# Designing a minibinder for a YecA family protein

The target is a YecA family protein from Ectothiorhodospiraceae.

Target sequence: MRLEASYDDLERALAAINAGTHPAEAHGVLCGMSALPDGADKARWIAQVLDGTQPSGEAAKEVLMLLAGLYDEVQEQLEDKNLGFDLLLPDDGEALQVRADALSNWCQGFLYGLGVAGLPEIGDLPKDIREVLTDLGEISRVELDPEASEDNESAYTELVEYVRVAALLVRDNLHPLKPDAGPVPDKSTLH

Starting binder: MKKKKKKSFSEIVKIILKRFKKVFELFAKRLSKYNPPFAKFLLLLMRKSSPGFFFLLFRFLLKLL

Predicted starting complex, target first:
């Protein structure tokens, strides 16, 4: 496995080009696009993340390198049979409000990425998948209770695990599985 | 147009917990095509643990694997 991109490194690189997108949202968009076959072209995703920016010089080189690396890492994680997939979120030492906002942004990005990649008509999806997508929409609008408490920390941890599983399940439904899936080919002969 | 009211973490967790066991069971069935012993272990763990404890163990186990 490749090393995961640092949340902080990507956040600084995006800020340096005045991007309105945070790392969690960018990662969510990629994962949503990746849920559909052929939905996550590298250049297409990078264009989504950088939309509305005018990157140039060394700042552009750095953000492009970090985004390209993140793209490659996500593709490897999503093909990992041992569930090596993780959400790109702020460190557990960060304030809960920061982490909760990032999780909401991740879910917003995921749903947006599904739409960009051509999510099928909702009525054609299995009931369980429709319920999962509804849950992700609810999490994308989540708001912390006014009282900081252990219940909020536990709730955050549970929501993160739910979102991770939900993303993999949605992708599994939208990608036909082969019973004897072998190693994922590095190269395709498709035209 | 009436704006939809935001929900707290606690409210969302209550709603989602009704579905999480079912959703995780579906996910574990997918895993059984690739790693049947691990999928069986996860299903057993899910059945033997409280929901909160299962989430903590699951996250920990995935980081070890």
């Amino acid at each position: 496995m490749r090393l995961e991109a640092s949340y902080d490194d990507l956040e600084r690189a995006l800020a340096a080009i005045n991007a309105g997108t945070h790392p969690a949202e960018a990662h969510g968009v990629l994962c949503g696009m990746s849920a559909l076959p052929d939905g996550a072209d590298k250049a297409r995703w990078i264009a989504q993340v950088l939309d509305g920016t005018q990157p140039s010089g060394e700042a552009a080189k750095e953000v492009l390198m970090l985004l390209a690396g993140l793209y490659d890492e996500v593709q490897e994680q999503l093909e990992d049979k041992n569930l090596g997939f993780d959400l790109l979120l702020p460190d557990d030492g960060e304030a809960l409000q920061v982490r909760a906002d990032a999780l909401s942004n991740w879910c917003q990005g995921f749903l947006y990425g599904l739409g960009v990649a051509g999510l099928p008509e909702i009525g054609d999806l299995p009931k369980d998948i429709r319920e999962v997508l509804t849950d992700l929409g609810e999490i994308s609008r989540v708001e912390l209770d006014p009282e900081a408490s252990e219940d909020n920390e536990s709730a955050y941890t549970e929501l993160v695990e739910y979102v991770r599983v939900a993303a993999l399940l949605v992708r599994d439904n939208l990608h036909p599985l082969k019973p004897d899936a072998g190693p994922v080919p590095d190269k395709s002969t498709l035209h | 147009m009436k704006k939809k009211k935001k929900k707290s973490f606690s409210e969302i967790v209550k709603i989602i917990l009704k579905r999480f066991k079912k959703v995780f069971e579906l996910f574990a069935k997918r895993l059984s095509k690739y790693n049947p012993p691990f999928a069986k272990f996860l299903l057993l763990l899910m059945r033997k643990s409280s929901p909160g404890f299962f989430f903590l163990l699951f996250r920990f186990l995935l980081k070890l694997l």

Every structure and binding outcome here is a model's prediction, not a measurement.

## 1. Positions 4 and 9

Problem: This variant changes the binder's K to G at position 4 and F to L at position 9. Loop residue K4 lies near the target's similarly charged R141, while F9, in helix 1, touches A100, V142, L144, A155, Y156 and L159. Is binding preserved?

Solution: Essentially yes, by prediction, and the starting design remains the parent. G4 has no lasting contact. L9 meets the target's V142, L144, N152 and L159, so this greasy patch may not require a ring.

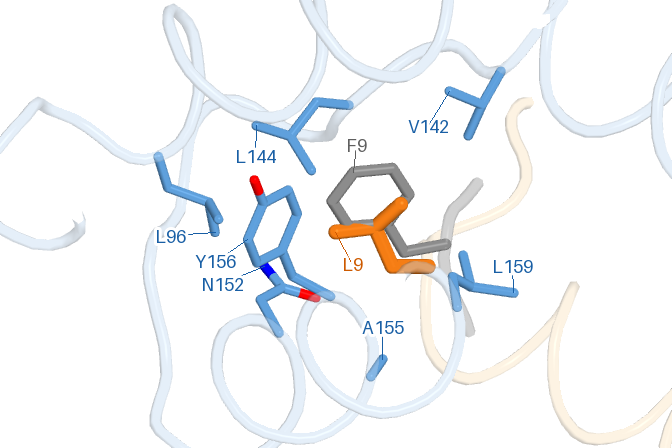
F to L at position 9, old side chain gray and new orange, with target residues including V142, L144 and L159 in blue. The close-ups each come from a single predicted structure, whose polar contacts are dashed; the text counts only contacts that most of the models share.

## 2. Position 8

Problem: Binder loop residue S8 hydrogen-bonds to the target's D145. Is S to T at position 8 an improvement or a regression?

Solution: Neither: predicted binding is on par, and the parent stays. T8 rests against D145 and retains the hydrogen bond, probably because threonine also has a hydroxyl.

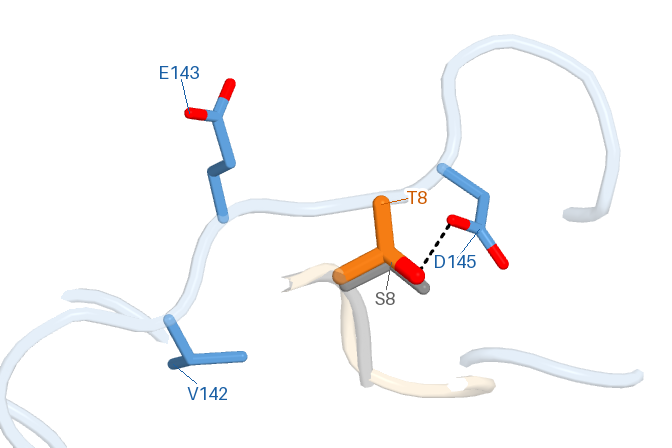
S to T at position 8, beside target V142, E143 and D145.

## 3. Positions 7 and 10

Problem: Binder K7 has a salt bridge to target E138 and a backbone hydrogen bond to E143, while S10 grazes D145 and N152. Do K to I at position 7 and S to K at position 10 undermine the parent?

Solution: No, the variant keeps pace in the model but is not adopted. I7 trades those bonds for contact with target V142, which may compensate. K10 stays peripheral.

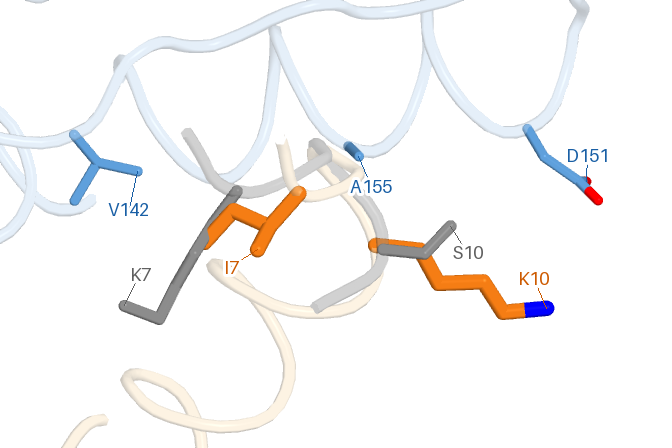
K to I at position 7 and S to K at position 10, with the old binder overlaid on the new pose near target V142, D151 and A155.

## 4. Position 23

Problem: In the binder's helix 1, V23 leans on target Y162. What's the verdict on V to I at position 23?

Solution: Neutral, with predicted binding about unchanged, so the parent stays. The larger I23 also reaches target V132, A166 and L169, but contacts lost elsewhere may offset this.

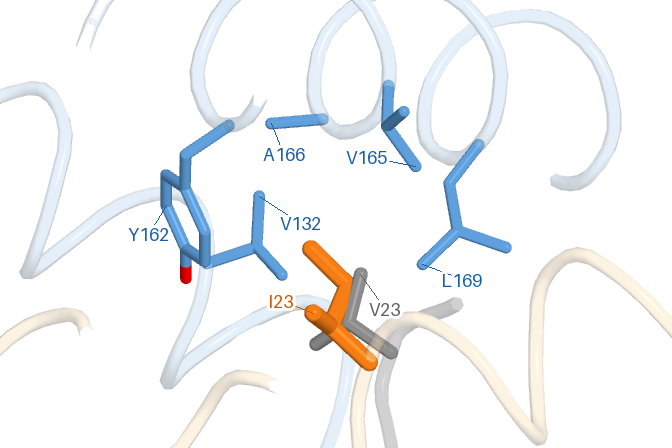
V to I at position 23, among target V132, Y162, A166 and L169.

## 5. Positions 16, 31 and 52

Problem: Binder I16 contacts target D135, I139 and Y162, L31 contacts L83, and G52 in helix 3 brushes E158. Will I to L at position 16, L to F at position 31 and G to P at position 52 strengthen binding?

Solution: No, expected binding is similar, and none is kept. L16 preserves the same contacts, as suits an equally sized hydrophobic residue. F31 and P52 only skim target N82 and E158, respectively.

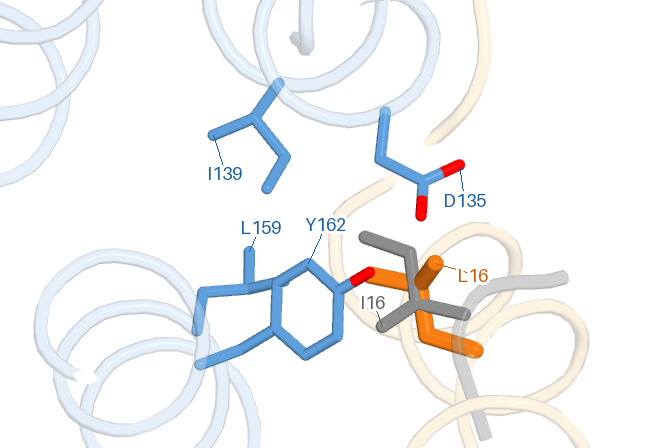
I to L at position 16, against target D135, I139 and Y162.

## 6. Positions 19 and 55

Problem: Binder R19 touches target E131 and forms a salt bridge with D135, while F55 lies against E158. Does binding survive R to N at position 19 and F to N at position 55?

Solution: Predicted binding is reduced, so the parent stands. The model cannot place this variant reliably. Losing the positive charge, the aromatic surface or both could be responsible.

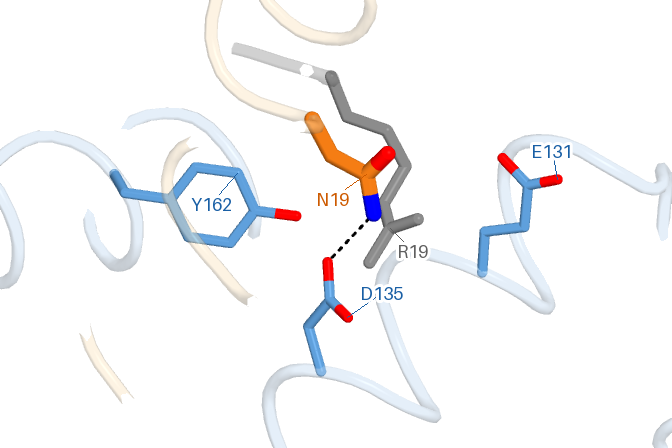
R to N at position 19, with target E131, D135 and Y162.

## 7. Positions 12 and 62

Problem: Binder I12 nestles among target E138, I139, V142 and L159, and L62 touches L83. Are I to R at position 12 and L to I at position 62 a step forward or back?

Solution: Neither, by prediction, and the parent stays. R12 retains only target V142, and I62 still meets L83. Binder K7 also loses its bonds, so the contacts don't readily explain the tie.

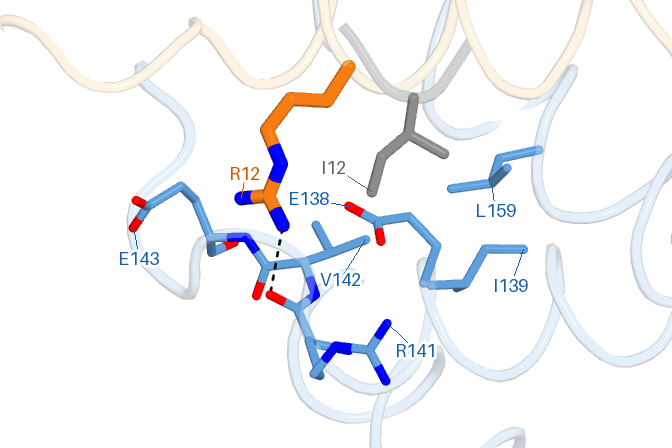
I to R at position 12, near target E138, I139, V142 and L159.

## 8. Positions 4, 9 and 59

Problem: Binder K4 sits near target R141, F9 covers the patch around V142 and L159, and R59 pairs with E161 close to R164. Do K to L at position 4, F to N at position 9 and R to L at position 59 undermine binding?

Solution: Yes, the prediction is weaker, and the variant is dropped. No dependable pose emerges. Polar asparagine may suit the greasy patch poorly, and leucine cannot replace R59's salt bridge, but these effects aren't separated.

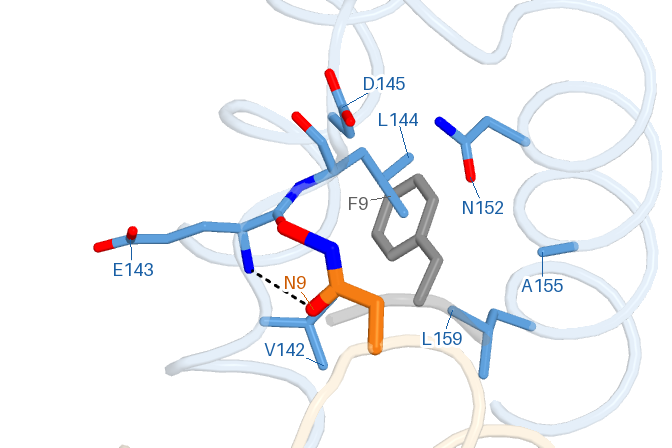
F to N at position 9, with target V142, L144 and L159.

## 9. Position 17

Problem: Binder L17, in helix 1, makes only glancing contact with target E158. How does L to R at position 17 fare?

Solution: Favorably: predicted binding improves, and this becomes the parent. R17 forms a salt bridge with E158, and binder R19 gains one with target E131. A long, positive side chain apparently suits this acidic neighbor better than leucine does.

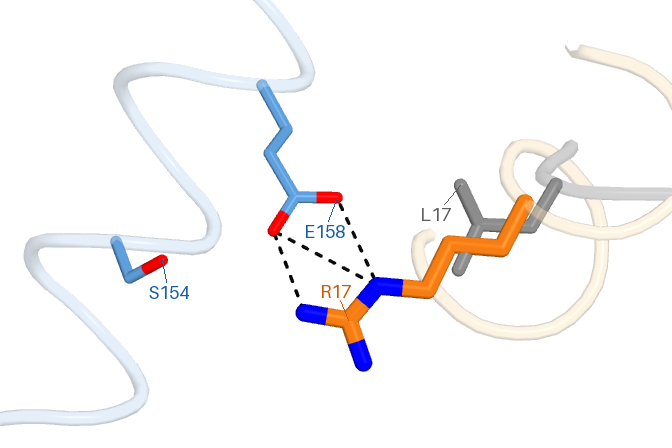
L to R at position 17, beside target S154 and E158.

## 10. Positions 22 and 62

Problem: Binder K22 pairs with target D128 and E131, while L62 now just brushes N82, L83 and R164. Will K to R at position 22 and L to R at position 62 make the binder engage more strongly?

Solution: Yes, in the model, and both carry forward. R22 keeps the D128 salt bridge. R62 lies along target L83 and R164 and bridges to D86 and E161. Those pairings plausibly outweigh repulsion from R164, though neither mutation is tested alone.

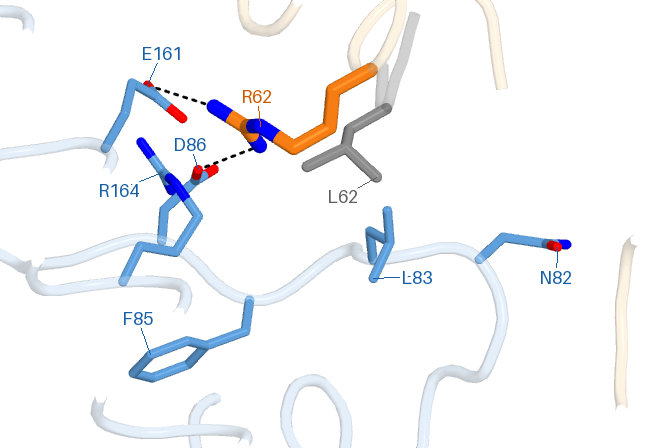
L to R at position 62, among target L83, D86, E161 and R164.

## 11. Positions 13 and 27

Problem: Binder V13 touches target A155 and L159, and F27 rests on L83, V165 and L168. Is binding preserved with V to K at position 13 and F to G at position 27?

Solution: No, computed binding falls, and both are discarded. K13 contacts target A155 and E158, G27 scarcely reaches V165 and L169, and binder R62 loses its bridge to E161. Reduced hydrophobic contact at either position could contribute, as could glycine's tendency to loosen helices.

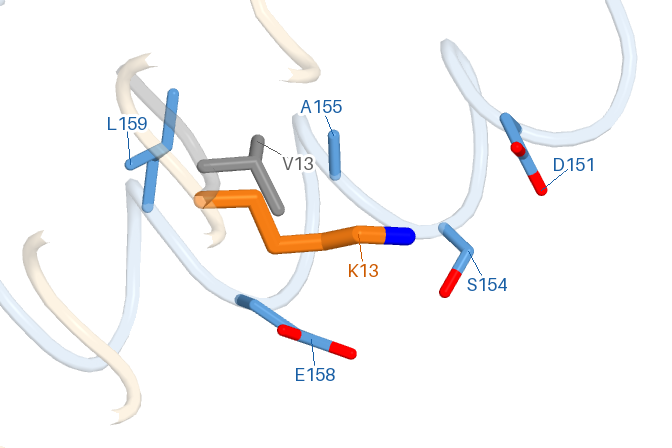
V to K at position 13, near target A155, E158 and L159.

## 12. Positions 10, 26 and 27

Problem: Binder S10 has no consistent partner, L26 touches target D128 and L169, and F27 covers L83, V165 and L168. Do S to I at position 10, L to K at position 26 and F to Y at position 27 improve on the parent or fall behind?

Solution: They are predicted to match it, so it stays. I10 reaches target D151, K26 adds a salt bridge to D128, and Y27 retains only V165. Gains and losses may cancel.

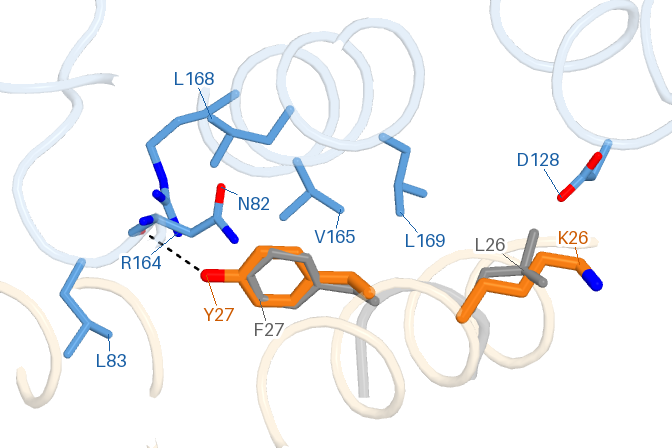
L to K at position 26 and F to Y at position 27, with target L83, D128, V165 and L169.

## 13. Positions 9 and 12

Problem: Binder F9 contacts target V142, L144, N152, A155, Y156 and L159, while I12 meets E138, I139 and V142. Do F to L at position 9 and I to L at position 12 undermine what the parent does well?

Solution: No, they build on it in the prediction, giving a new parent. L9 sits against target L96, V142, L144 and N152, and L12 adds L159 to its neighbors. The leucines may fit well together, since L9 brought no gain in variant 1's different setting.

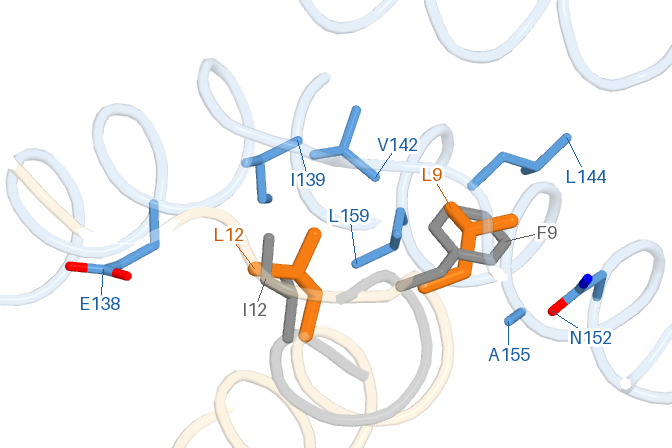
F to L at position 9 and I to L at position 12, against target I139, V142, L144 and L159.

## 14. Positions 7, 12 and 55

Problem: Binder K7 bonds with target E138 and E143, L12 contacts E138, I139, V142 and L159, and F55 spans E158, E161 and Y162. What's the verdict on K to H at position 7, L to K at position 12 and F to Y at position 55?

Solution: Strongly unfavorable, with far weaker predicted binding, so the parent stays. H7 loses its bonds, Y55 hardly meets the target, and K12 bridges to E138 but leaves I139. Earlier variants tolerated losing K7's bonds and placing a charge at 12, so suspicion falls on Y55 or the combination.

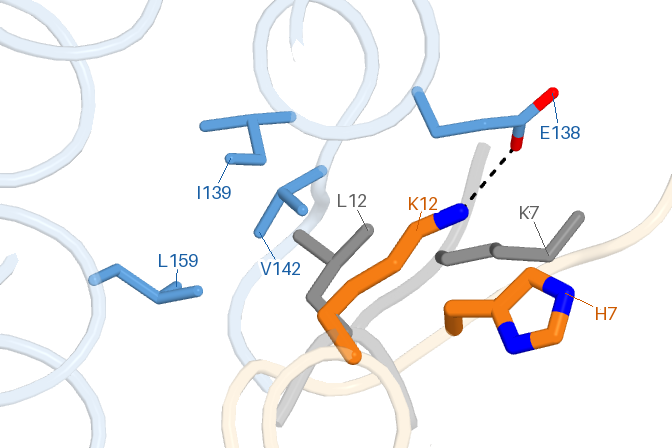
K to H at position 7 and L to K at position 12, near target E138, I139, V142 and L159.

## 15. Positions 26 and 34

Problem: Binder L26 touches target D128 and L169, and Y34 touches K81. Will L to I at position 26 and Y to N at position 34 tighten binding?

Solution: No, it is expected to weaken, and neither is kept. Both residues retain their partners, so the contacts leave the drop unexplained.

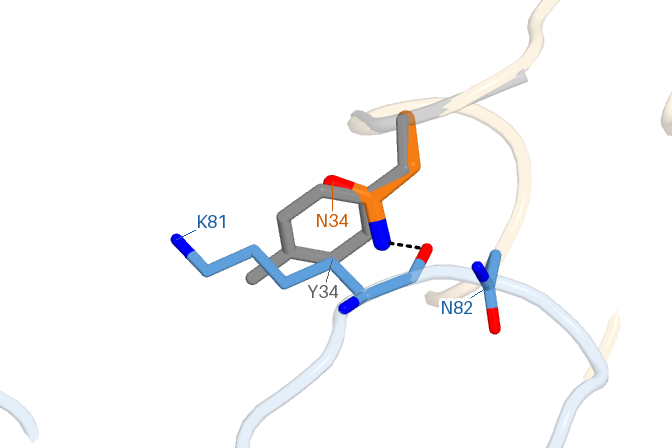
Y to N at position 34, beside target K81 and N82.

## 16. Positions 17, 19 and 62

Problem: Binder R17 forms a salt bridge with target E158, R19 with D135, and R62 with D86 and E161. Does binding hold with R to L at position 17, R to F at position 19 and R to N at position 62?

Solution: No, predicted binding drops sharply, and the parent stands. The variant's placement is uncertain. Each mutation removes a positive charge facing acidic target residues, a likely cause consistent with variant 9.

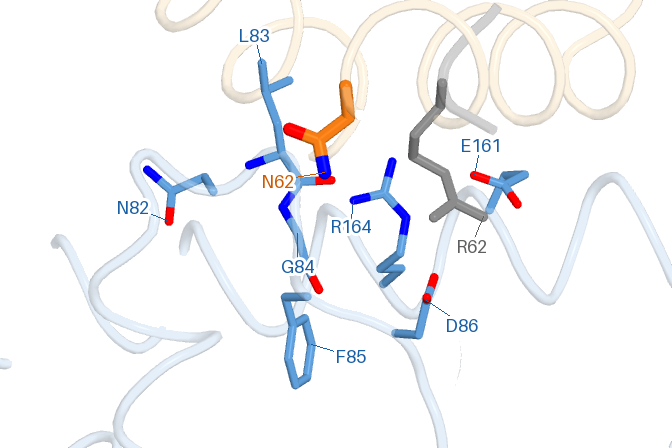
R to N at position 62, overlaid on the parent's pose near target D86, E161 and R164.

## 17. Positions 8, 27 and 30

Problem: Binder S8 skims target V142 and E143, F27 touches N82 and V165, and R30 bonds with N82 and D172 near the positive R171. Are S to T at position 8, F to Y at position 27 and R to L at position 30 an improvement or a regression?

Solution: A predicted improvement, and all are kept. T8 stays marginal. Y27 contacts target L83 and V165 and hydrogen-bonds to R164. L30 meets L83 and D172, while binder K33 takes over the D172 salt bridge. Better coverage of L83 and less repulsion from R171 may help, but no mutation earns the credit alone.

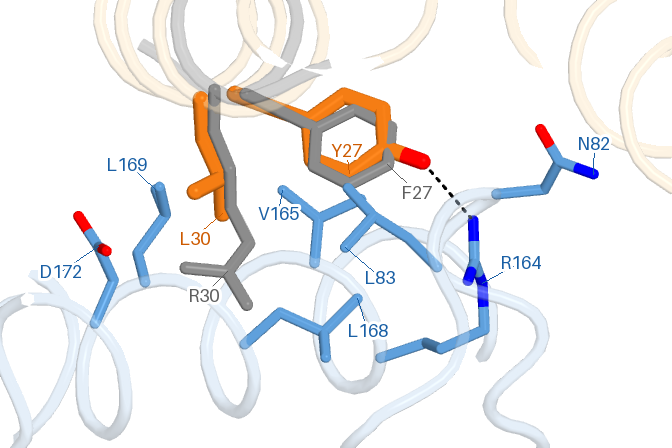
F to Y at position 27 and R to L at position 30, with target L83, R164, V165 and D172.

## What this target wants

Variant 17 is the best design, with a confidently modelled interface and far better predicted binding than the start.

Final binder: MKKKKKKTLSELVKIIRKRFKRVFELYAKLLSKYNPPFAKFLLLLMRKSSPGFFFLLFRFLRKLL

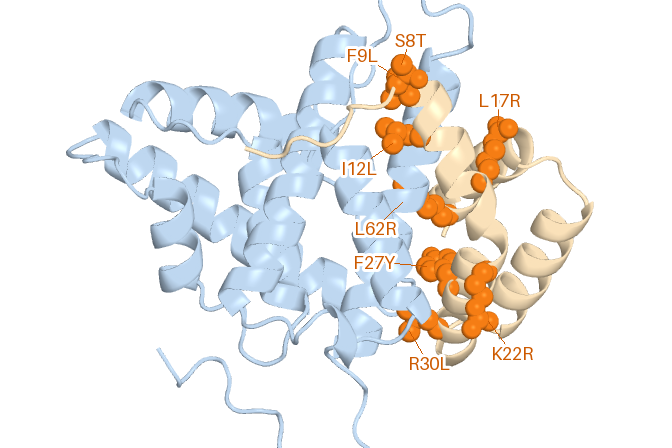
The final complex, with the target pale blue, the binder pale orange and side chains changed from the start as orange spheres.

The predictions favor hydrophobic side chains along the binder's helix 1. L9, L12, V13 and I16 cover the target's surface around V142, L144 and L159. V23, F24, L26, Y27, L30 and L31 continue across Y162, V165, L169 and L83, with helix 3 adding F55 and F58 beside E161.

Around these, the predictions favor positive residues facing the target's acids. Binder R17 with target E158 has the clearest support. The other pairings include R19 with D135, R22 with D128, K33 with D172, R59 with D92, and R62 with D86 and E161.

They argue against removing the arginines at binder positions 17, 19 and 62, putting small or polar residues in place of those at 9, 13, 27 and 34, and replacing F55. Most of these warnings come from combined mutations, so they mark risks without establishing any single culprit.